# Side-chain swaps in a minibinder against S23 ribosomal protein

Our target is S23 ribosomal protein: MKQPASETAASQQVSLKDKPRTRHFRDLLVWQKAMTLTQELYRATEGFPKNEVFGLTAQMRRSAVSVPSNIAEGHGRLTDGNMRLFLGQARGSLYELETQIELARRLDYLQAESERDLLESCQEIGKMLNGLLAVLDR

We start from this minibinder: MTEEQRERRAELLRELEEKDAKLAEADQDLADAIAENGEADQAVNERFISAFIEYVQVEVELEEVEQ

Computed backbone of the complex, before any changes:
Amino acid sequence: MKQPASETAASQQVSLKDKPRTRHFRDLLVWQKAMTLTQELYRATEGFPKNEVFGLTAQMRRSAVSVPSNIAEGHGRLTDGNMRLFLGQARGSLYELETQIELARRLDYLQAESERDLLESCQEIGKMLNGLLAVLDR
Amino acid sequence: MTEEQRERRAELLRELEEKDAKLAEADQDLADAIAENGEADQAVNERFISAFIEYVQVEVELEEVEQ
Repeated sequence: MKQPASETAASQQVSLKDKPRTRHFRDLLVWQKAMTLTQELYRATEGFPKNEVFGLTAQMRRSAVSVPSNIAEGHGRLTDGNMRLFLGQARGSLYELETQIELARRLDYLQAESERDLLESCQEIGKMLNGLLAVLDR
Repeated sequence: MTEEQRERRAELLRELEEKDAKLAEADQDLADAIAENGEADQAVNERFISAFIEYVQVEVELEEVEQ
């Protein structure tokens, strides 16, 4: 949960010791978008053939979950080196998912519109990750 | 926790709020640039990474004081 701006010094009476703190990766828009993509991916794969339950369905869902998981891991690291590692892994998982989405479309498991929406989400997140990684790679 | 540690913690919490606000602004600028232009330029990406690193640095110091 993101701390509201109204909790600044002018309107805040709560003791600093009493405020709960969580890791703030949940406030990052790239993480939120990755979580939404994962939810949409689970929904989109519900109608896949039953023989894919332990095949493409499981693989796509694993790749999808890995994206926000690795973003969270990169946020929680103490150094630029570790952050770069996990953001790179998030990007790798995203590219794997894109490949799997395109494969699912070619197998007629996804409607064209569903594929388009999912790929647009992947591309948006990928552009964010690529720009951040380019800075970290300098 | 000593009184000195409590005072340091209070200072770090104020800094964390400031860095959080800066990070949230850079985060929104990054998301807006991608949504509007299909990409973010180098300055936008650098502001996000800089704001993120500053936030994490304060977070680490805070955890150390609270240990």

Every structure and every effect on binding here is a model's prediction, and none has been measured.

## Lysine in place of Arg9

We begin in the binder's first helix with lysine in place of Arg9, and predicted binding is about the same. The arginine rests against the target's Lys17 and hydrogen-bonds to its backbone, but also sits near the target's like-charged Arg21. Lysine makes no lasting contact, so perhaps an attraction and a repulsion disappear together. The starting design remains the current lead.

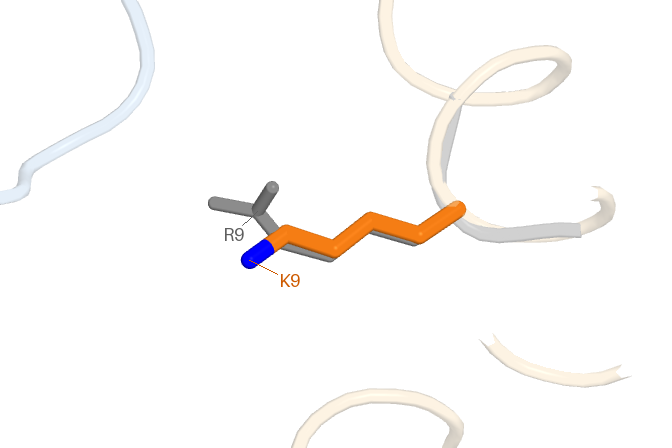
Lysine in place of Arg9, with the old binder overlaid on the new pose: old side chain gray, new one orange, and no target residue (blue elsewhere) near enough to draw. Dashes in these pictures mark polar contacts in a single prediction; the discussion ignores those that don't recur across predictions.

## Histidine in place of Asn45

In the second helix, histidine in place of Asn45 gives a predicted loss. Asparagine lies against the target's Gly131, where the lack of a side chain lets a neighbor come close. A ring may be awkward there, although the model cannot place this mutant reliably.

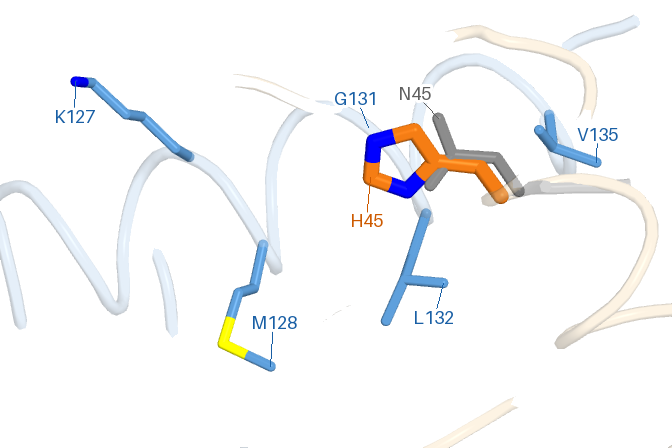
Histidine in place of Asn45, with target Met128, Gly131 and Leu132.

## Lysine in place of Ala24, histidine in place of Leu30

With lysine in place of Ala24 and histidine in place of Leu30, both in the first helix, the design is more likely to bind, by the model. Ala24 has no stable contact, whereas the lysine grazes the target's oppositely charged Asp27. Histidine meets the target's Met128 and Leu132, just as leucine does, and the backbone of binder Gly38 loses its hydrogen bond to target Lys127. These contacts don't clearly explain the gain, and we can't credit either swap alone. Both go forward in the current lead.

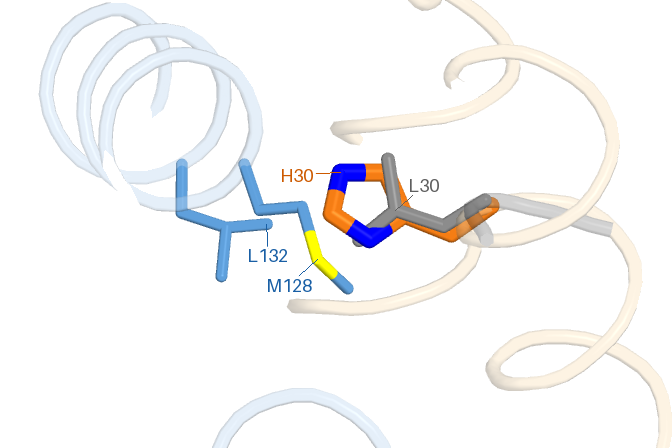
Histidine in place of Leu30, with target Met128 and Leu132.

## Isoleucine in place of Ala31

One residue along, isoleucine in place of Ala31 brings a large predicted loss. Alanine's methyl group fits against the target's Leu29, and with isoleucine the model finds no convincing arrangement. A hydrophobic neighbor, it seems, doesn't guarantee room for a bigger hydrophobic group.

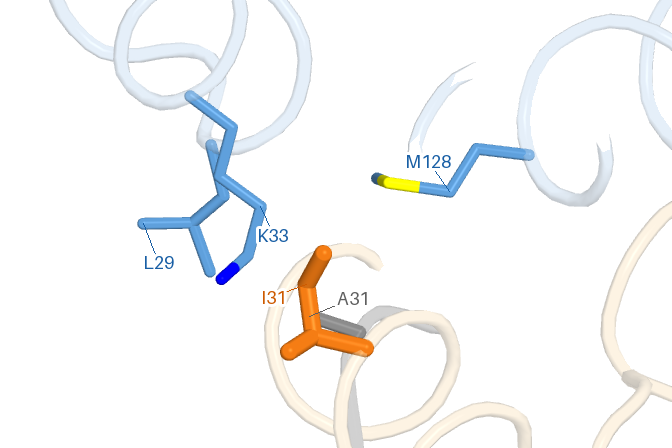
Isoleucine in place of Ala31, with target Leu29, Lys33 and Met128.

## Valine in place of Ile49

Valine in place of Ile49, in the second helix, leaves the prediction essentially unchanged. Both side chains sit in the nonpolar patch formed by the target's Leu132, Val135 and Leu136, which apparently tolerates one carbon fewer. The current lead keeps isoleucine.

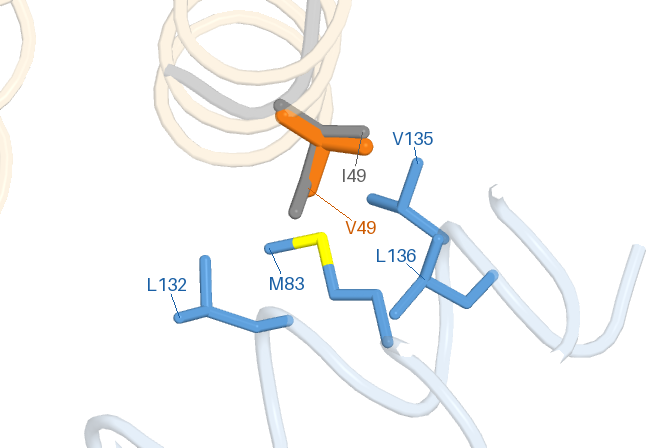
Valine in place of Ile49, with target Met83, Leu132, Val135 and Leu136.

## Aspartate in place of Leu23, phenylalanine in place of Ile34

Back in the first helix we have aspartate in place of Leu23 and phenylalanine in place of Ile34, and the predicted effect is negative. Position 23 still skims the target's His24, and position 34 still leans on its Lys127 and Met128. But the binder shifts, and its His30 loses touch with target Leu132. The new charge, the bulkier ring or both could be responsible.

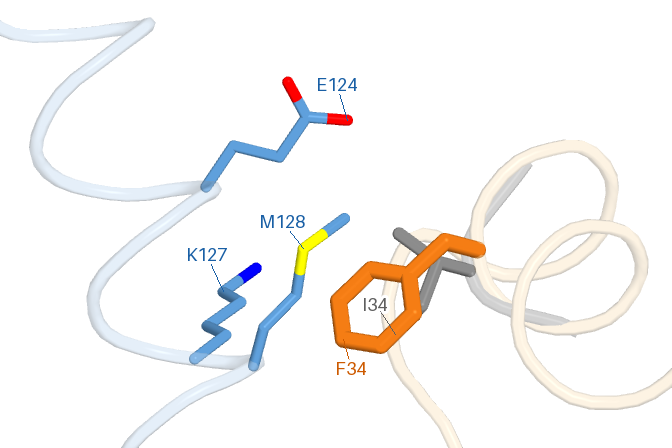
Phenylalanine in place of Ile34, with target Glu124, Lys127 and Met128, and the old binder overlaid on the new pose.

## Serine in place of Asp27

Serine in place of the binder's Asp27 makes the design far less likely to bind, by the model. This first-helix aspartate nestles against the target's Leu28 and Leu29 and hydrogen-bonds to the Leu29 backbone. The mutant has no dependable placement. Serine is shorter and uncharged, so it plausibly makes a poorer anchor.

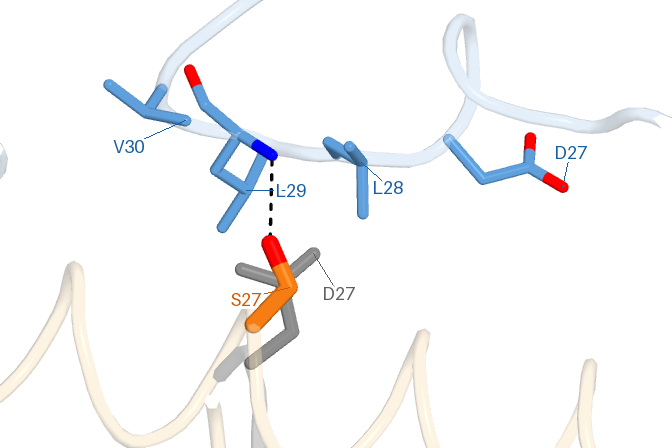
Serine in place of binder Asp27, with the target's Asp27, Leu28, Leu29 and Val30.

## Isoleucine in place of Asp27, tryptophan in place of Glu46

Now take isoleucine in place of binder Asp27 with tryptophan in place of Glu46: the predicted loss is large. Isoleucine's side chain cannot hydrogen-bond to the target's Leu29 backbone. In the second helix, tryptophan puts a big ring where glutamate lies against target Val135. The modelled complex is uncertain, and we can't divide the blame.

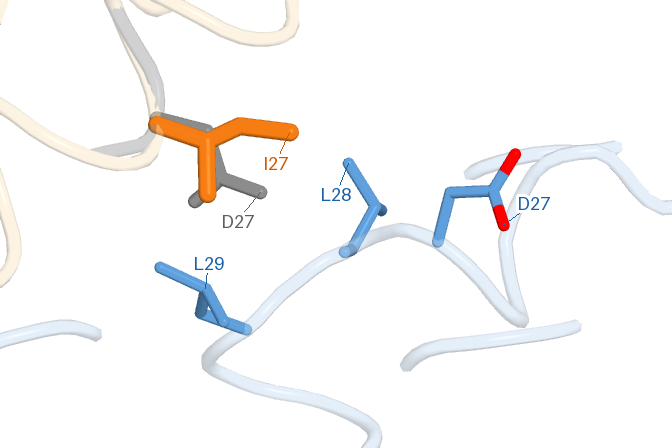
Isoleucine in place of binder Asp27, overlaid on the earlier pose, with the target's Asp27, Leu28 and Leu29.

## Isoleucine in place of Asn45

For isoleucine in place of Asn45, the predicted effect is negative. Notice that it keeps asparagine's contact with the target's Gly131 and also reaches Leu132 and Val135, so the contacts alone don't explain the result. Since histidine loses here too, this spot may prefer a compact polar amide.

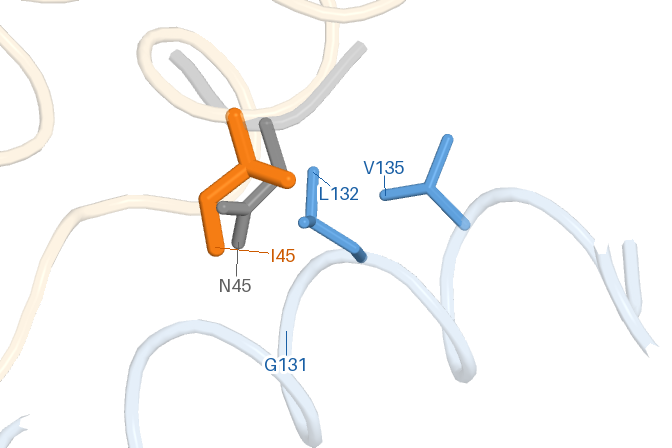
Isoleucine in place of Asn45, with target Gly131, Leu132 and Val135.

## Alanine in place of Glu17, tryptophan in place of Tyr55

Pairing alanine in place of Glu17 with tryptophan in place of Tyr55 yields a predicted loss. Position 17, in the first helix, has no persistent target contact in either the current lead or the mutant. In the second helix, tryptophan keeps tyrosine's contact with target His24 and adds His75. Nothing there accounts for the loss, and either swap could cause it.

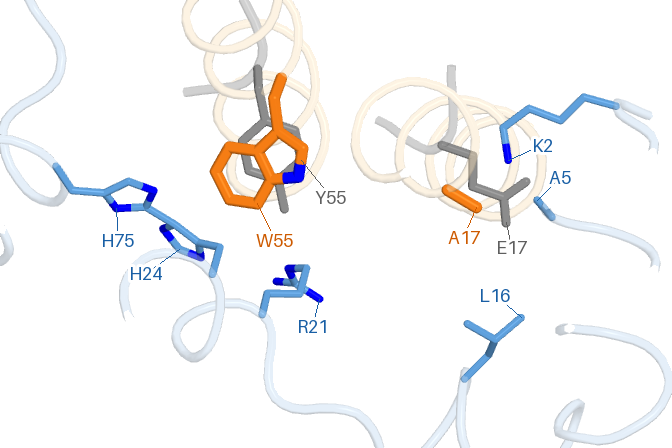
Tryptophan in place of Tyr55 and alanine in place of Glu17, with target residues including Leu16, Arg21, His24 and His75.

## Tryptophan in place of Phe52

In the middle of the second helix, tryptophan in place of Phe52 brings a large predicted gain. Phenylalanine sits among the target's Leu28, His75 and Met83. Tryptophan keeps those neighbors, extends to Leu87 and hydrogen-bonds to His75. That target histidine also gains a contact with binder Tyr55 and a hydrogen bond with binder Glu59.

Why might this work? The pocket is mostly nonpolar but includes a histidine, and tryptophan offers both a broader ring and an NH group that phenylalanine lacks. This mutant becomes the current lead, carrying Lys24, His30 and Trp52.

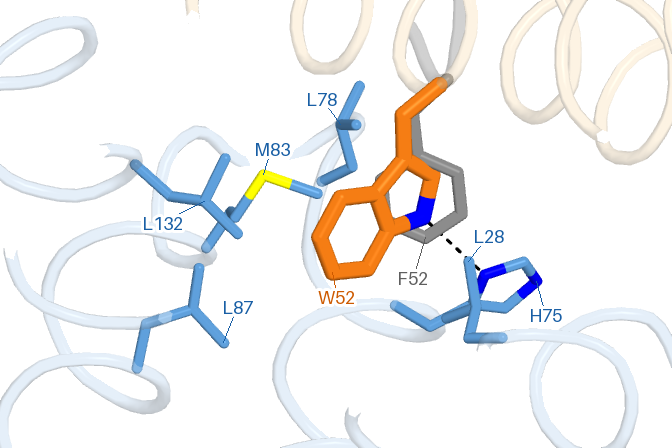
Tryptophan in place of Phe52, with target Leu28, His75, Met83 and Leu87.

## Serine in place of Asp27, valine in place of Ile49

On this background, serine in place of binder Asp27 plus valine in place of Ile49 has a strongly negative predicted effect. Serine still touches the target's Leu28 and bonds to the Leu29 backbone, but no longer packs against Leu29. Valine retains isoleucine's partners. Elsewhere, binder Leu23 meets target Leu28 and binder Gly38 regains its bond to target Lys127, while binder Val60 leaves target Thr79. The earlier single swaps point to serine as the likelier cause, which suggests that the hydrogen bond alone isn't enough.

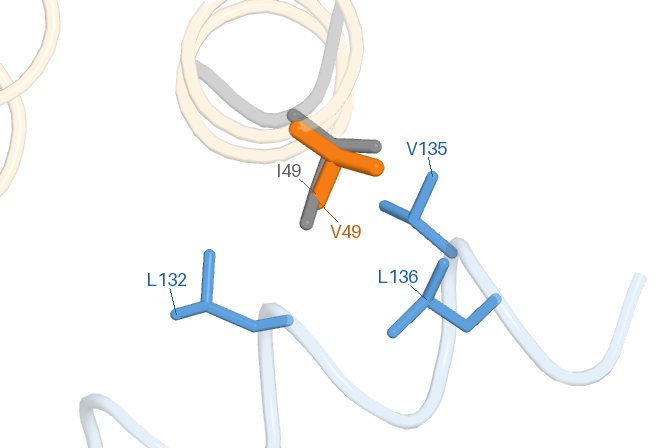
Valine in place of Ile49, with target Leu132, Val135 and Leu136.

## Arginine in place of Gln28

Arginine in place of Gln28 is about neutral, by the model. Either side chain only brushes the target's Leu29, so this first-helix position probably contributes little. Glutamine stays.

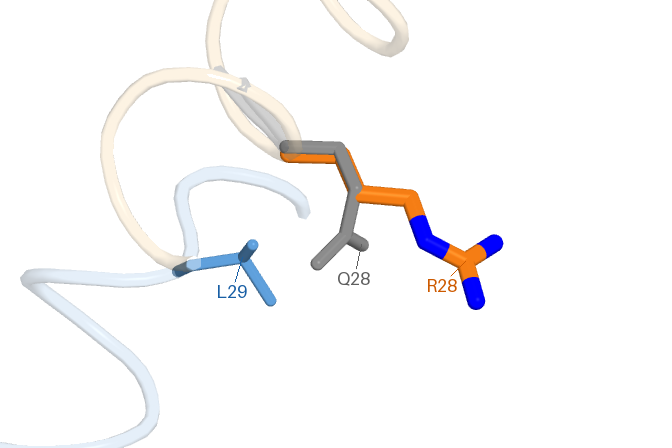
Arginine in place of Gln28, with target Leu29.

## Valine in place of Trp52, asparagine in place of Tyr55

A mutant with valine in place of Trp52 and asparagine in place of Tyr55 is much less likely to bind, by the model. Valine makes only glancing contact with the pocket, losing target Leu87 and the hydrogen bond to His75. Asparagine hardly reaches target His24 and lets go of His75, while binder Glu59 moves its hydrogen bond from His75 to His24. The smaller side chains presumably leave this surface underfilled, though we can't separate their effects.

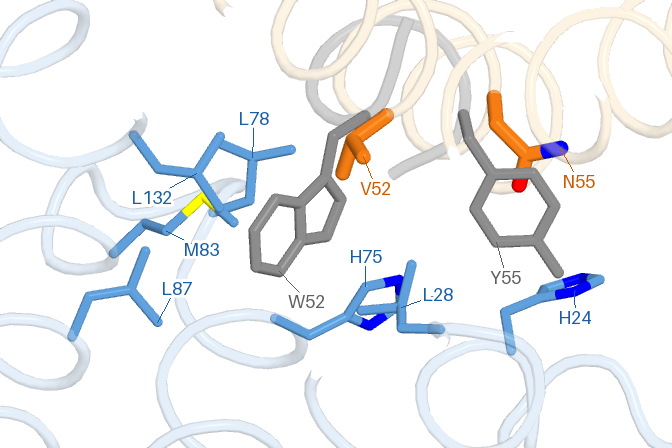
Valine in place of Trp52 and asparagine in place of Tyr55, with target His24, Leu28, His75, Met83 and Leu87.

## Isoleucine in place of Asp27, tyrosine in place of Val56

Isoleucine in place of binder Asp27, this time with tyrosine in place of Val56, produces a large predicted loss. The model can't settle on how this mutant docks. The aspartate anchor at target Leu29 is gone, and tyrosine may crowd the spot where the second helix's valine meets target His75 and Leu78. Either could matter.

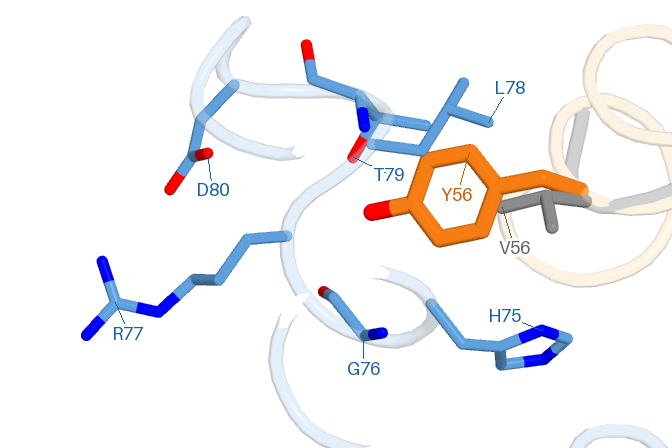
Tyrosine in place of Val56, overlaid on the earlier pose, with target His75 through Asp80.

## Valine in place of Ala21

With valine in place of Ala21, predicted binding holds about level. Neither residue engages the target consistently from this part of the first helix. The binder's Leu16 picks up a contact with target Arg21, to no evident benefit, and the current lead keeps alanine.

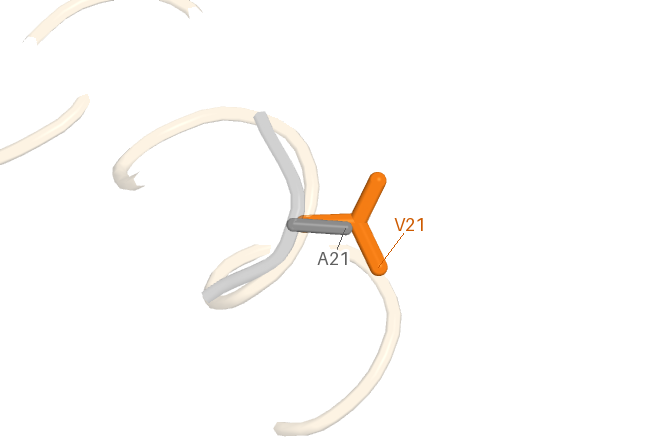
Valine in place of Ala21, with no target residue near enough to draw.

## Isoleucine in place of His30

Isoleucine in place of His30 comes out as a predicted loss. Histidine spans the target's Met128 and Leu132, while isoleucine reaches only Met128, and the return of binder Gly38's hydrogen bond to target Lys127 doesn't compensate. The original leucine also touches both, so reach and shape may matter more here than being nonpolar. Histidine stays.

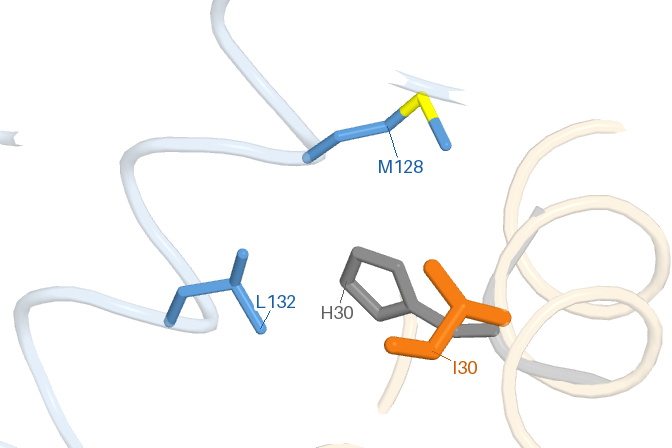
Isoleucine in place of His30, with target Met128 and Leu132.

## Glutamate in place of Gly38, methionine in place of Ile49

Glutamate in place of Gly38, together with methionine in place of Ile49, makes binding less likely, by the model. Glycine, in the loop between the helices, lightly touches target Lys127, whereas glutamate finds no regular partner. Methionine keeps the target's Leu132, Val135 and Leu136 and adds Met83. The contacts give no clear reason for the loss. The loop may need glycine's flexibility, or the patch may prefer a branched side chain.

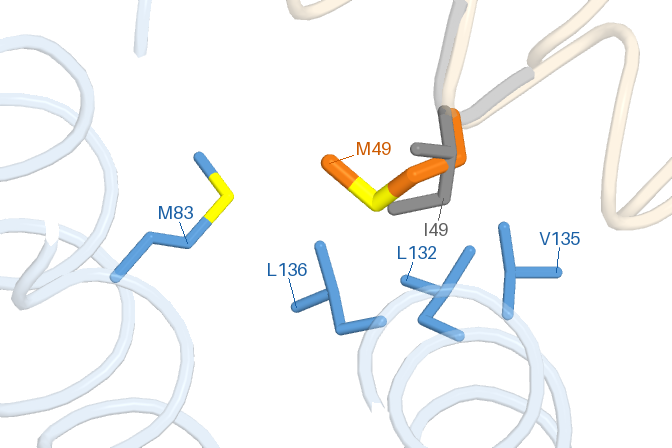
Methionine in place of Ile49, with target Met83, Leu132, Val135 and Leu136.

## What this target wants from a binder

The best design overall has lysine in place of Ala24, histidine in place of Leu30 and tryptophan in place of Phe52: MTEEQRERRAELLRELEEKDAKLKEADQDHADAIAENGEADQAVNERFISAWIEYVQVEVELEEVEQ

It shows a large predicted gain over the start, and the model is confident of its interface.

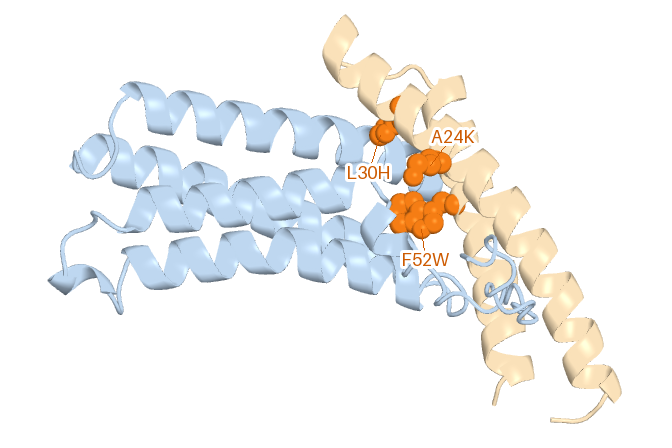
The whole final complex, with the target pale blue, the binder pale orange and the side chains that differ from the start as orange spheres.

So what do the predictions favor? The clearest preferences are for tryptophan at binder position 52, filling the pocket of target Leu28, Met83 and Leu87 while bonding to His75, and aspartate at binder position 27, holding the target's Leu29 backbone. Every mutant that replaces that aspartate suffers a large predicted loss.

Around these anchors, the binder's Tyr55, Val56 and Glu59 gather at target His75. Position 30 does well with histidine reaching target Met128 and Leu132, and position 49 takes isoleucine or valine against the target's nonpolar Leu132, Val135 and Leu136. The final model also has salt bridges from binder Arg9, Glu46 and Glu66 to target Asp18, Arg138 and Arg21 respectively, though no swap isolates their worth.

The predictions favor keeping the binder's Ala31 small and its Asn45 compact and polar, and they argue against shrinking its aromatic residues at 52 and 55 together. They also caution against adding bulk just to touch more of the target, since several mutants gain contacts and still lose predicted binding.